The target is the HigA-family addiction module antidote protein from bacteria.

Target sequence: MSLRDPTRRPTHPGAVLREDVFPELGMTQTEFAKRLLVSRLTVSELLHEKRGLSTELAARIARLTNTTPQSWLRMQEALDLWRVHQNRQQLAQIKPLAVAG

Starting nanobody, numbered sequentially along its chain: QVQLVESGGSLVQPGGSLRLSCAASGRTSNIEIVGWFRQAPGKEREFVAAIYFLLGKTNYADSAKGRFTLSRDNTKNTVYLQMNSLKPDDTAVYYCAASDIYSRSVGEDYFDYWGQGTQVTVSS

Predicted structure:
Amino acid sequence: MSLRDPTRRPTHPGAVLREDVFPELGMTQTEFAKRLLVSRLTVSELLHEKRGLSTELAARIARLTNTTPQSWLRMQEALDLWRVHQNRQQLAQIKPLAVAG
Amino acid sequence: QVQLVESGGSLVQPGGSLRLSCAASGRTSNIEIVGWFRQAPGKEREFVAAIYFLLGKTNYADSAKGRFTLSRDNTKNTVYLQMNSLKPDDTAVYYCAASDIYSRSVGEDYFDYWGQGTQVTVSS
């Protein structure tokens, strides 16, 4: 039986990078961006939770950190769905299809 | 869908040790977090410890730090909670919980799957 509260904001992947990954690396944001082959701005926005993870960015991070893209993308998906839930009144206008039963 | 089964709960004397096991079955490849919670009679269920599969890190409640150790055996889909220096205050039903989604927060509402619990009693 699940106790998950859908109103709680899920962890942003940038927070995991900032708090759990980056401190162990001993490198600058510029060096991190260079290793990911992305701009420094991309890394900065991600670490400040101003940018989400695309599939490609998740794959680059997973490759660099020896993790899997799926773990990162599940975090991002949860966050995206939470944001949709916060605006769920617009979804109420869409009626579910009737299922013959 | 993941099923969790706890084992290892027992009666022990103060100062003793126990190892609890949490065996997972079903769609276990997506599990990101396994945590332990406990509930003493008349109290709310409280967080004890969690292991995060993404980076292999652990998180312990203050009451568990220094006495309890989490580990896992990926070949058996099992997480262990080694509890040392047990005190009467550790008496509770211990529950294993799991989530498919990494979360830095450890409240009950971040876990989707729960076991039925195993009783630990610390008494002379």
């Amino acid at each position: 039986m699940s106790l998950r509260d859908p109103t709680r904001r899920p962890t942003h992947p940038g927070a995991v990078l900032r708090e759990d990954v980056f401190p162990e690396l001993g490198m600058t944001q510029t060096e991190f961006a260079k290793r990911l082959l992305v701009s420094r701005l991309t890394v900065s926005e991600l670490l400040h939770e101003k940018r989400g993870l695309s599939t490609e960015l998740a794959a680059r991070i997973a490759r660099l950190t020896n993790t899997t893209p799926q773990s990162w993308l599940r975090m991002q998906e949860a966050l995206d769905l939470w944001r949709v839930h916060q605006n769920r009144q617009q979804l109420a206008q869409i009626k579910p299809l009737a299922v013959a039963g | 869908q993941v099923q969790l089964v706890e084992s290892g709960g027992s009666l022990v004397q103060p100062g003793g040790s126990l190892r609890l096991s949490c065996a997972a079955s079903g769609r276990t490849s997506n599990i990101e977090i396994v945590g332990w919670f406990r509930q003493a009679p008349g109290k709310e269920r409280e967080f004890v410890a969690a292991i995060y599969f993404l980076l292999g890190k652990t998180n312990y409640a203050d009451s568990a730090k220094g006495r309890f150790t989490l580990s896992r055996d990926n070949t058996k889909n099992t997480v262990y909670l080694q509890m040392n220096s047990l005190k009467p205050d550790d008496t509770a039903v211990y529950y294993c919980a799991a989530s498919d989604i990494y979360s830095r927060s450890v409240g009950e509402d971040y876990f989707d799957y729960w076991g039925q619990g195993t009783q630990v009693t610390v008494s002379s």

All structures and binding outcomes here are computed predictions, and experiments might show something different.

## L55V

For binding to the target, is the L55V variant an upgrade or a downgrade? Neither; it is predicted to be a sideways move. In the binder's CDR2, L55 rests against target D20 and V21. The shorter valine reaches only D20, so the V21 contact seems dispensable. The starting design remains the template, the best design so far, on which each new change is made.

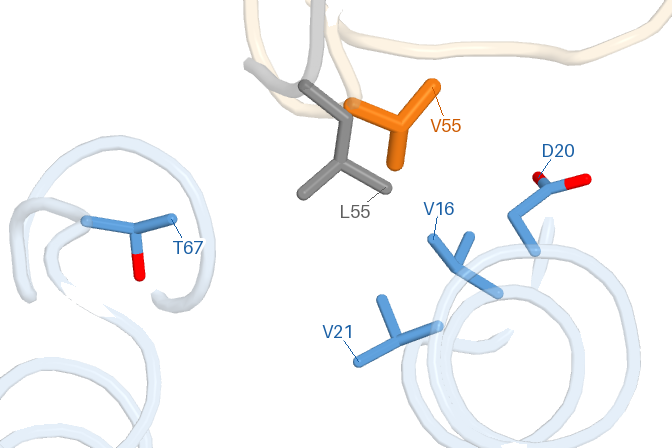
L55V beside target D20 and V21, with the old side chain gray, the new one orange and target residues blue. Each close-up shows one of several predicted models, with close polar atoms joined by dashes; the discussion ignores those that don't recur across predictions.

## Y110D

Does Y110D hurt or help binding? It is predicted to help. In CDR3, tyrosine lies against target R8, whereas aspartate forms a salt bridge with it and keeps the backbone hydrogen bond to target R4. Binder D109 gives up its own bridge to R8, while binder S105 gains a hydrogen bond there. A small polar partner seems to suit this arginine, and Y110D joins the template.

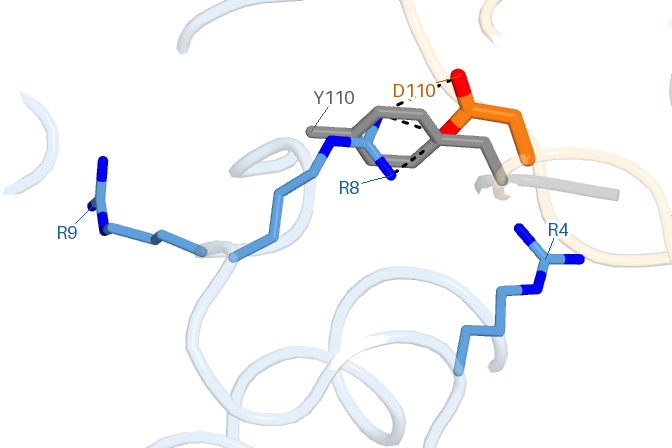
Y110D with target R4, R8 and R9.

## S99T

What happens to binding in the S99T variant? It is expected to stay put. Serine and threonine both carry a hydroxyl, and either one at this CDR3 position hydrogen-bonds to target R4. Some hydrogen bonds to target D20 and R8 disappear elsewhere without evident cost. The template keeps S99.

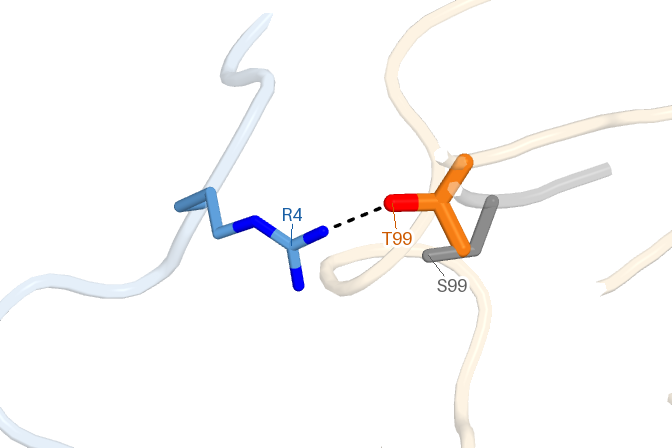
S99T next to target R4.

## E32Y

Is E32Y an upgrade or a downgrade for binding? Neither, by prediction. In CDR1, E32 hydrogen-bonds to target S71 and pairs with the charge of target R74. Tyrosine gives up that salt bridge, settling against target S71 and M75 and bonding to their backbone. Other hydrogen bonds to R74 also go, so gains and losses may cancel. E32 stays.

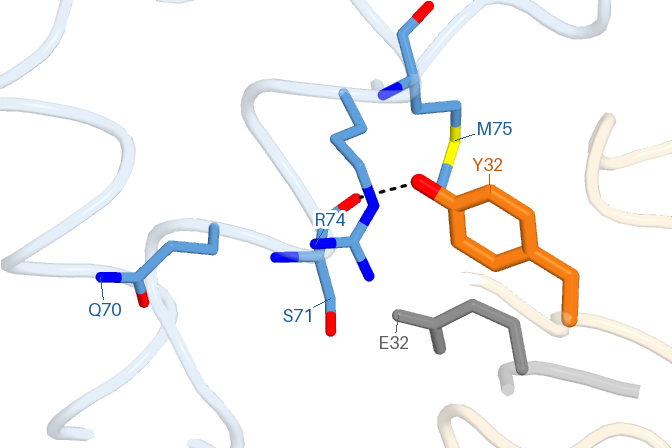
E32Y near target S71, R74 and M75.

## S103Y

Would you say S103Y hurts or helps binding? It helps, as modelled. Serine at this CDR3 position only grazes target T11. Tyrosine stretches along target R8, R9 and P10 and hydrogen-bonds to target R4, apparently filling space that serine leaves empty. Nearby, binder I101 reaches P10, and binder Y102 pairs backbone to backbone with T11. The template takes on S103Y.

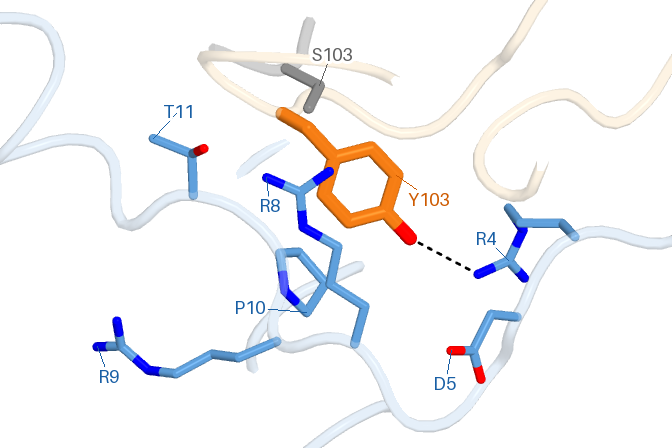
S103Y among target R4, R8, R9, P10 and T11.

## I101L

What does I101L do to binding? Predicted binding goes down. In CDR3, I101 touches target R4, P10 and A78. Leucine, the same size but branched farther from the backbone, misses P10. Binder Y103 loses P10 too, and binder Y102 loses its backbone pairing with target T11, suggesting that isoleucine's shape helps seat this whole stretch. The template retains I101.

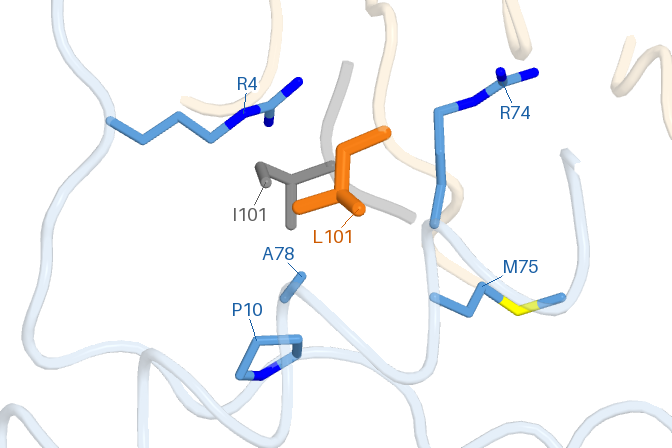
I101L with target R4, P10 and A78.

## L55H

For binding, is the L55H variant an upgrade or a downgrade? A predicted downgrade. Where leucine leans on target D20 and V21, histidine makes only glancing contact. Since valine is tolerated here, the position may prefer an aliphatic side chain to a polar ring. L55 stays.

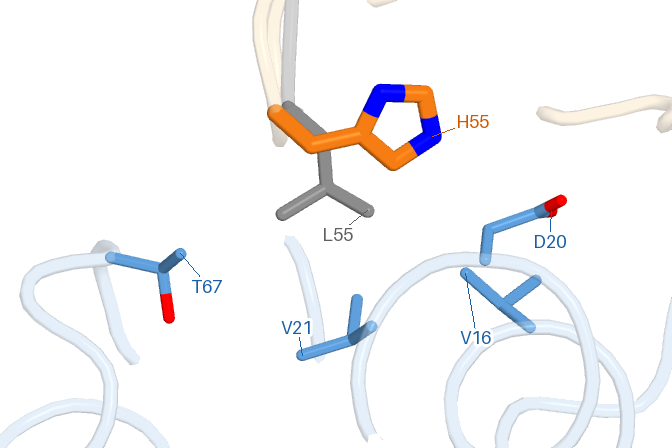
L55H beside target V16, D20 and V21.

## R104E

Does R104E hurt or help the nanobody's binding? The prediction is that it helps. In CDR3, arginine lies across target T11, A15, V16 and E19 and forms a salt bridge with target D20. Glutamate keeps only the packing and backbone hydrogen bond with T11, so the local contacts do not explain the gain.

Farther along, binder F111 and framework residue W114 gain hydrogen bonds to the backbone of target R4 and S2, respectively. Perhaps the loop now sits better against the target's arginine-rich N-terminal segment. R104E is carried into the template.

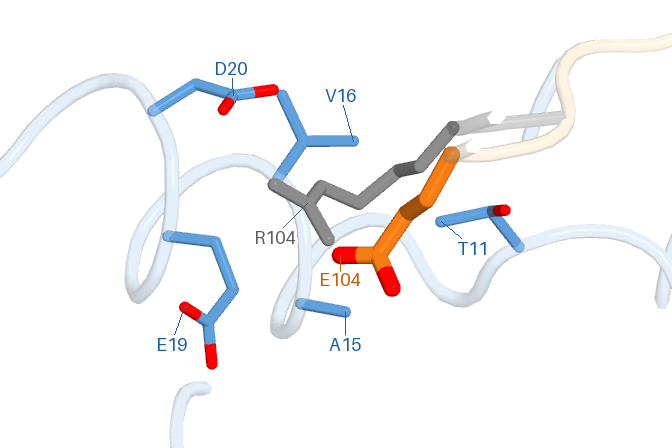
R104E with target T11, A15, V16, E19 and D20.

## Y103V

What happens to binding in the Y103V variant? It is expected to fall. Tyrosine hydrogen-bonds to target R4 and covers R4, R8, R9 and P10, all of which valine merely brushes. The backbone bond between binder F111 and R4 also goes. Valine is probably too short for this site, and the template keeps Y103.

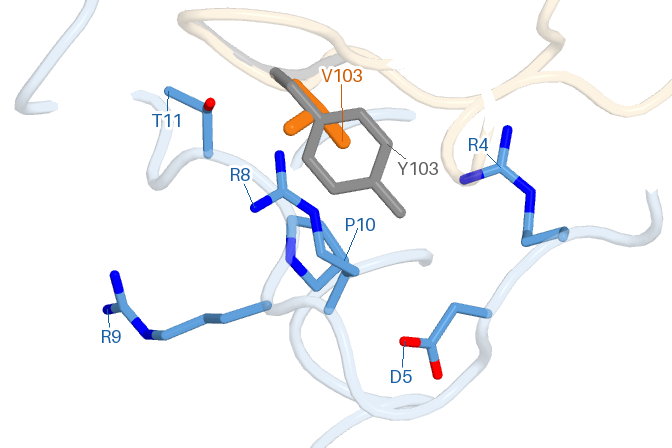
Y103V among target R4, R8, R9 and P10.

## Y103H

Is Y103H a step up or a step down for binding? A large step down, as computed. Histidine is aromatic, but its smaller ring scarcely reaches target R4 and T11 and reproduces neither tyrosine's packing nor its hydrogen bond. Binder Y102 also loses its hydrogen bonds to T11, so the damage seems to spread along the loop. The template is unchanged.

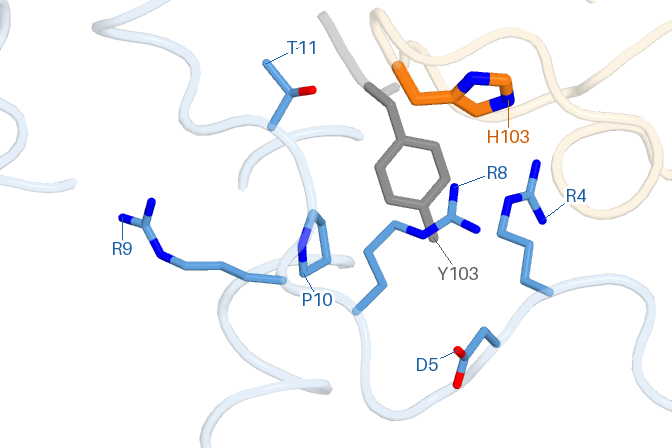
Y103H near target R4, P10 and T11.

## G107R

Will G107R hurt or help binding? It is predicted to hurt. This CDR3 glycine has no lasting contact with the target. Arginine adds a salt bridge to target D5 but presses a positive charge against target R8, and binder D109 and F111 lose their backbone pairing with the target. Repulsion, or the loss of glycine's flexibility, may outweigh the new bridge. G107 stays.

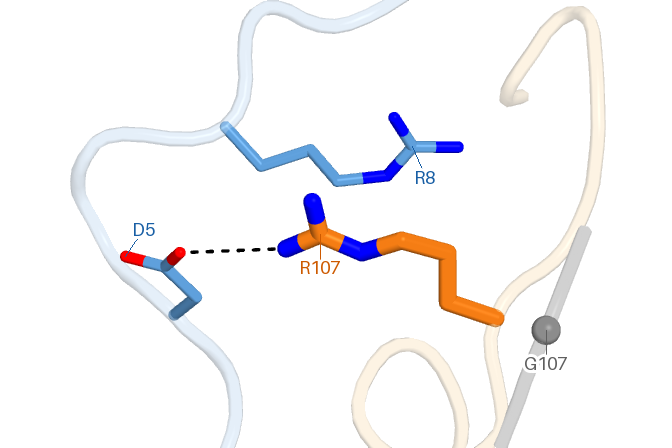
G107R beside target D5 and R8.

## N30G

Where does binding go with N30G? In the prediction, it holds about level. In CDR1, N30 rests on target R74, and glycine all but gives up that contact. The asparagine side chain therefore appears to contribute little, though it remains in the template.

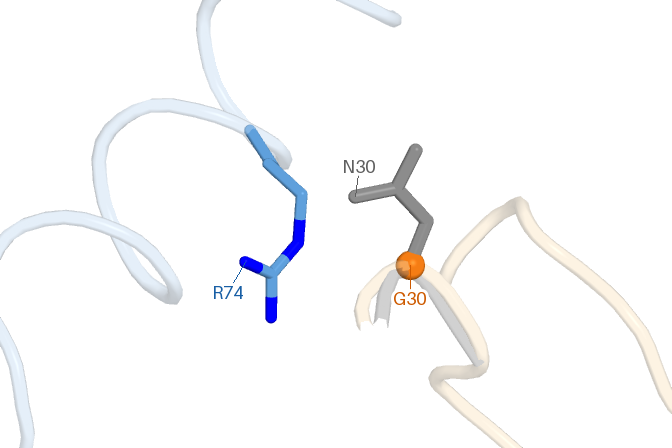
N30G next to target R74.

## D110T

For binding, is the D110T variant an upgrade or a downgrade? Neither; the computed result is about the same. Threonine replaces aspartate's packing and salt bridge at target R8 with a hydrogen bond. This suggests that aspartate's advantage over tyrosine lies in being small and polar, with a full charge optional. The template keeps D110.

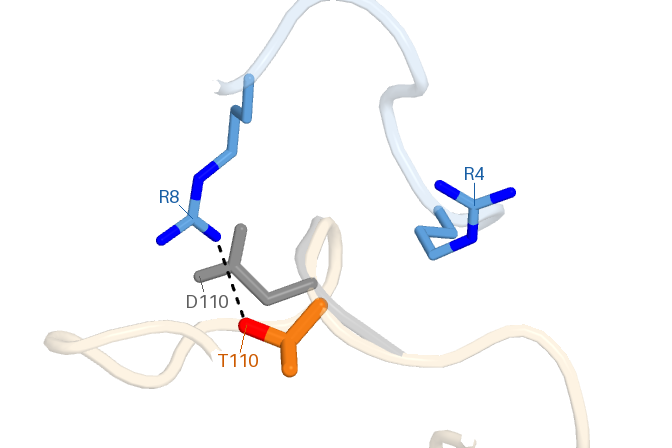
D110T with target R4 and R8.

## Y103W

Does Y103W hurt or help binding? It hurts predicted binding badly. Tryptophan still lies against target R4, R8 and P10, but loses target R9 and the hydrogen bond to R4. Binder D109 and F111 lose their backbone pairing as well. Aromatic bulk alone seems insufficient, and tyrosine's shape and hydroxyl may both matter. The change is dropped.

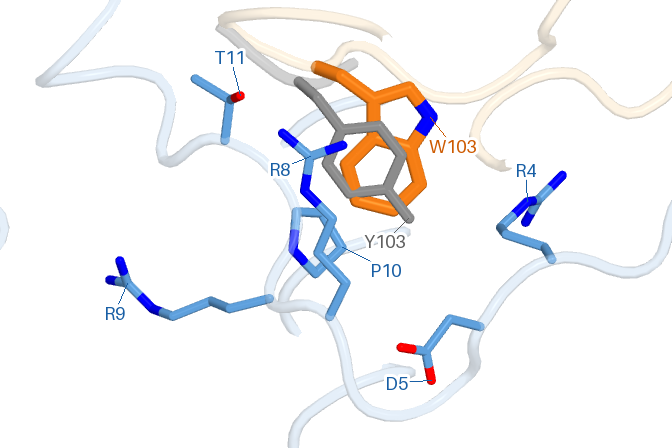
Y103W among target R4, R8, R9 and P10.

## Y103R

What happens to binding in the Y103R variant? It is expected to drop sharply. Of tyrosine's contacts, arginine retains only the packing with target R8, and it brings positive charge close to both R8 and target R4. Repulsion probably compounds the loss of the ring's fit. Y103 stays.

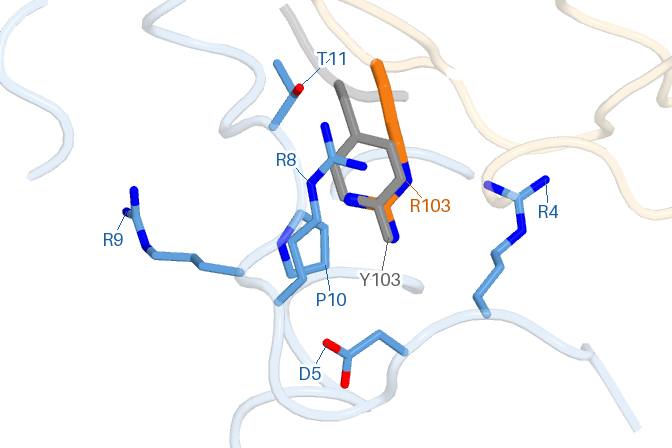
Y103R near target R4, R8 and P10.

## Y103K

Is Y103K an upgrade or a downgrade for binding? A large predicted downgrade. Lysine loses tyrosine's packing and hydrogen bond and puts a like charge beside target R8. As with arginine, binder I101 comes off target P10 and binder Y102 loses its backbone pairing with target T11. A flexible cation seems a poor match for this basic segment, and the template stands.

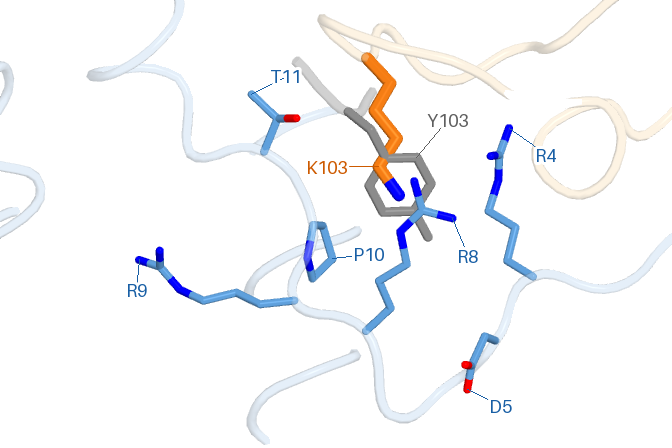
Y103K near target R8, P10 and T11.

## What does this target want?

The best design overall is Y110D+S103Y+R104E, which has a confidently modelled interface and is predicted to bind far better than the starting nanobody.

Its sequence: QVQLVESGGSLVQPGGSLRLSCAASGRTSNIEIVGWFRQAPGKEREFVAAIYFLLGKTNYADSAKGRFTLSRDNTKNTVYLQMNSLKPDDTAVYYCAASDIYYESVGEDDFDYWGQGTQVTVSS

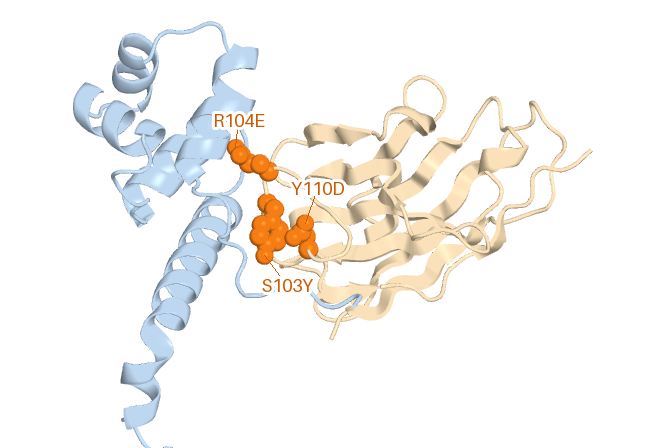
The whole complex, with the target pale blue, the binder pale orange and the side chains of Y110D+S103Y+R104E as orange spheres.

The predictions favor a CDR3 that fits closely along the target's N-terminal segment, from S2 to T11. Binder position 103 calls for tyrosine, which outperforms every smaller, larger or positive residue tried, and position 101 prefers isoleucine to leucine. Glutamate does better than arginine at 104, and 110 suits a small polar partner for target R8, either aspartate or threonine. Binder Y102, D109 and F111 pair with the target's backbone, while binder D112 forms a salt bridge with target R4.

Outside CDR3, binder E32 and K57 pair with target R74 and D20, and binder L54 rests on target T67 and W72. The binder has some latitude here, tolerating glycine at 30, tyrosine at 32 and valine at 55, though not histidine at 55.

The predictions argue against placing positive charge near target R4 and R8, and against changes that loosen CDR3's backbone pairing, even when they add a salt bridge.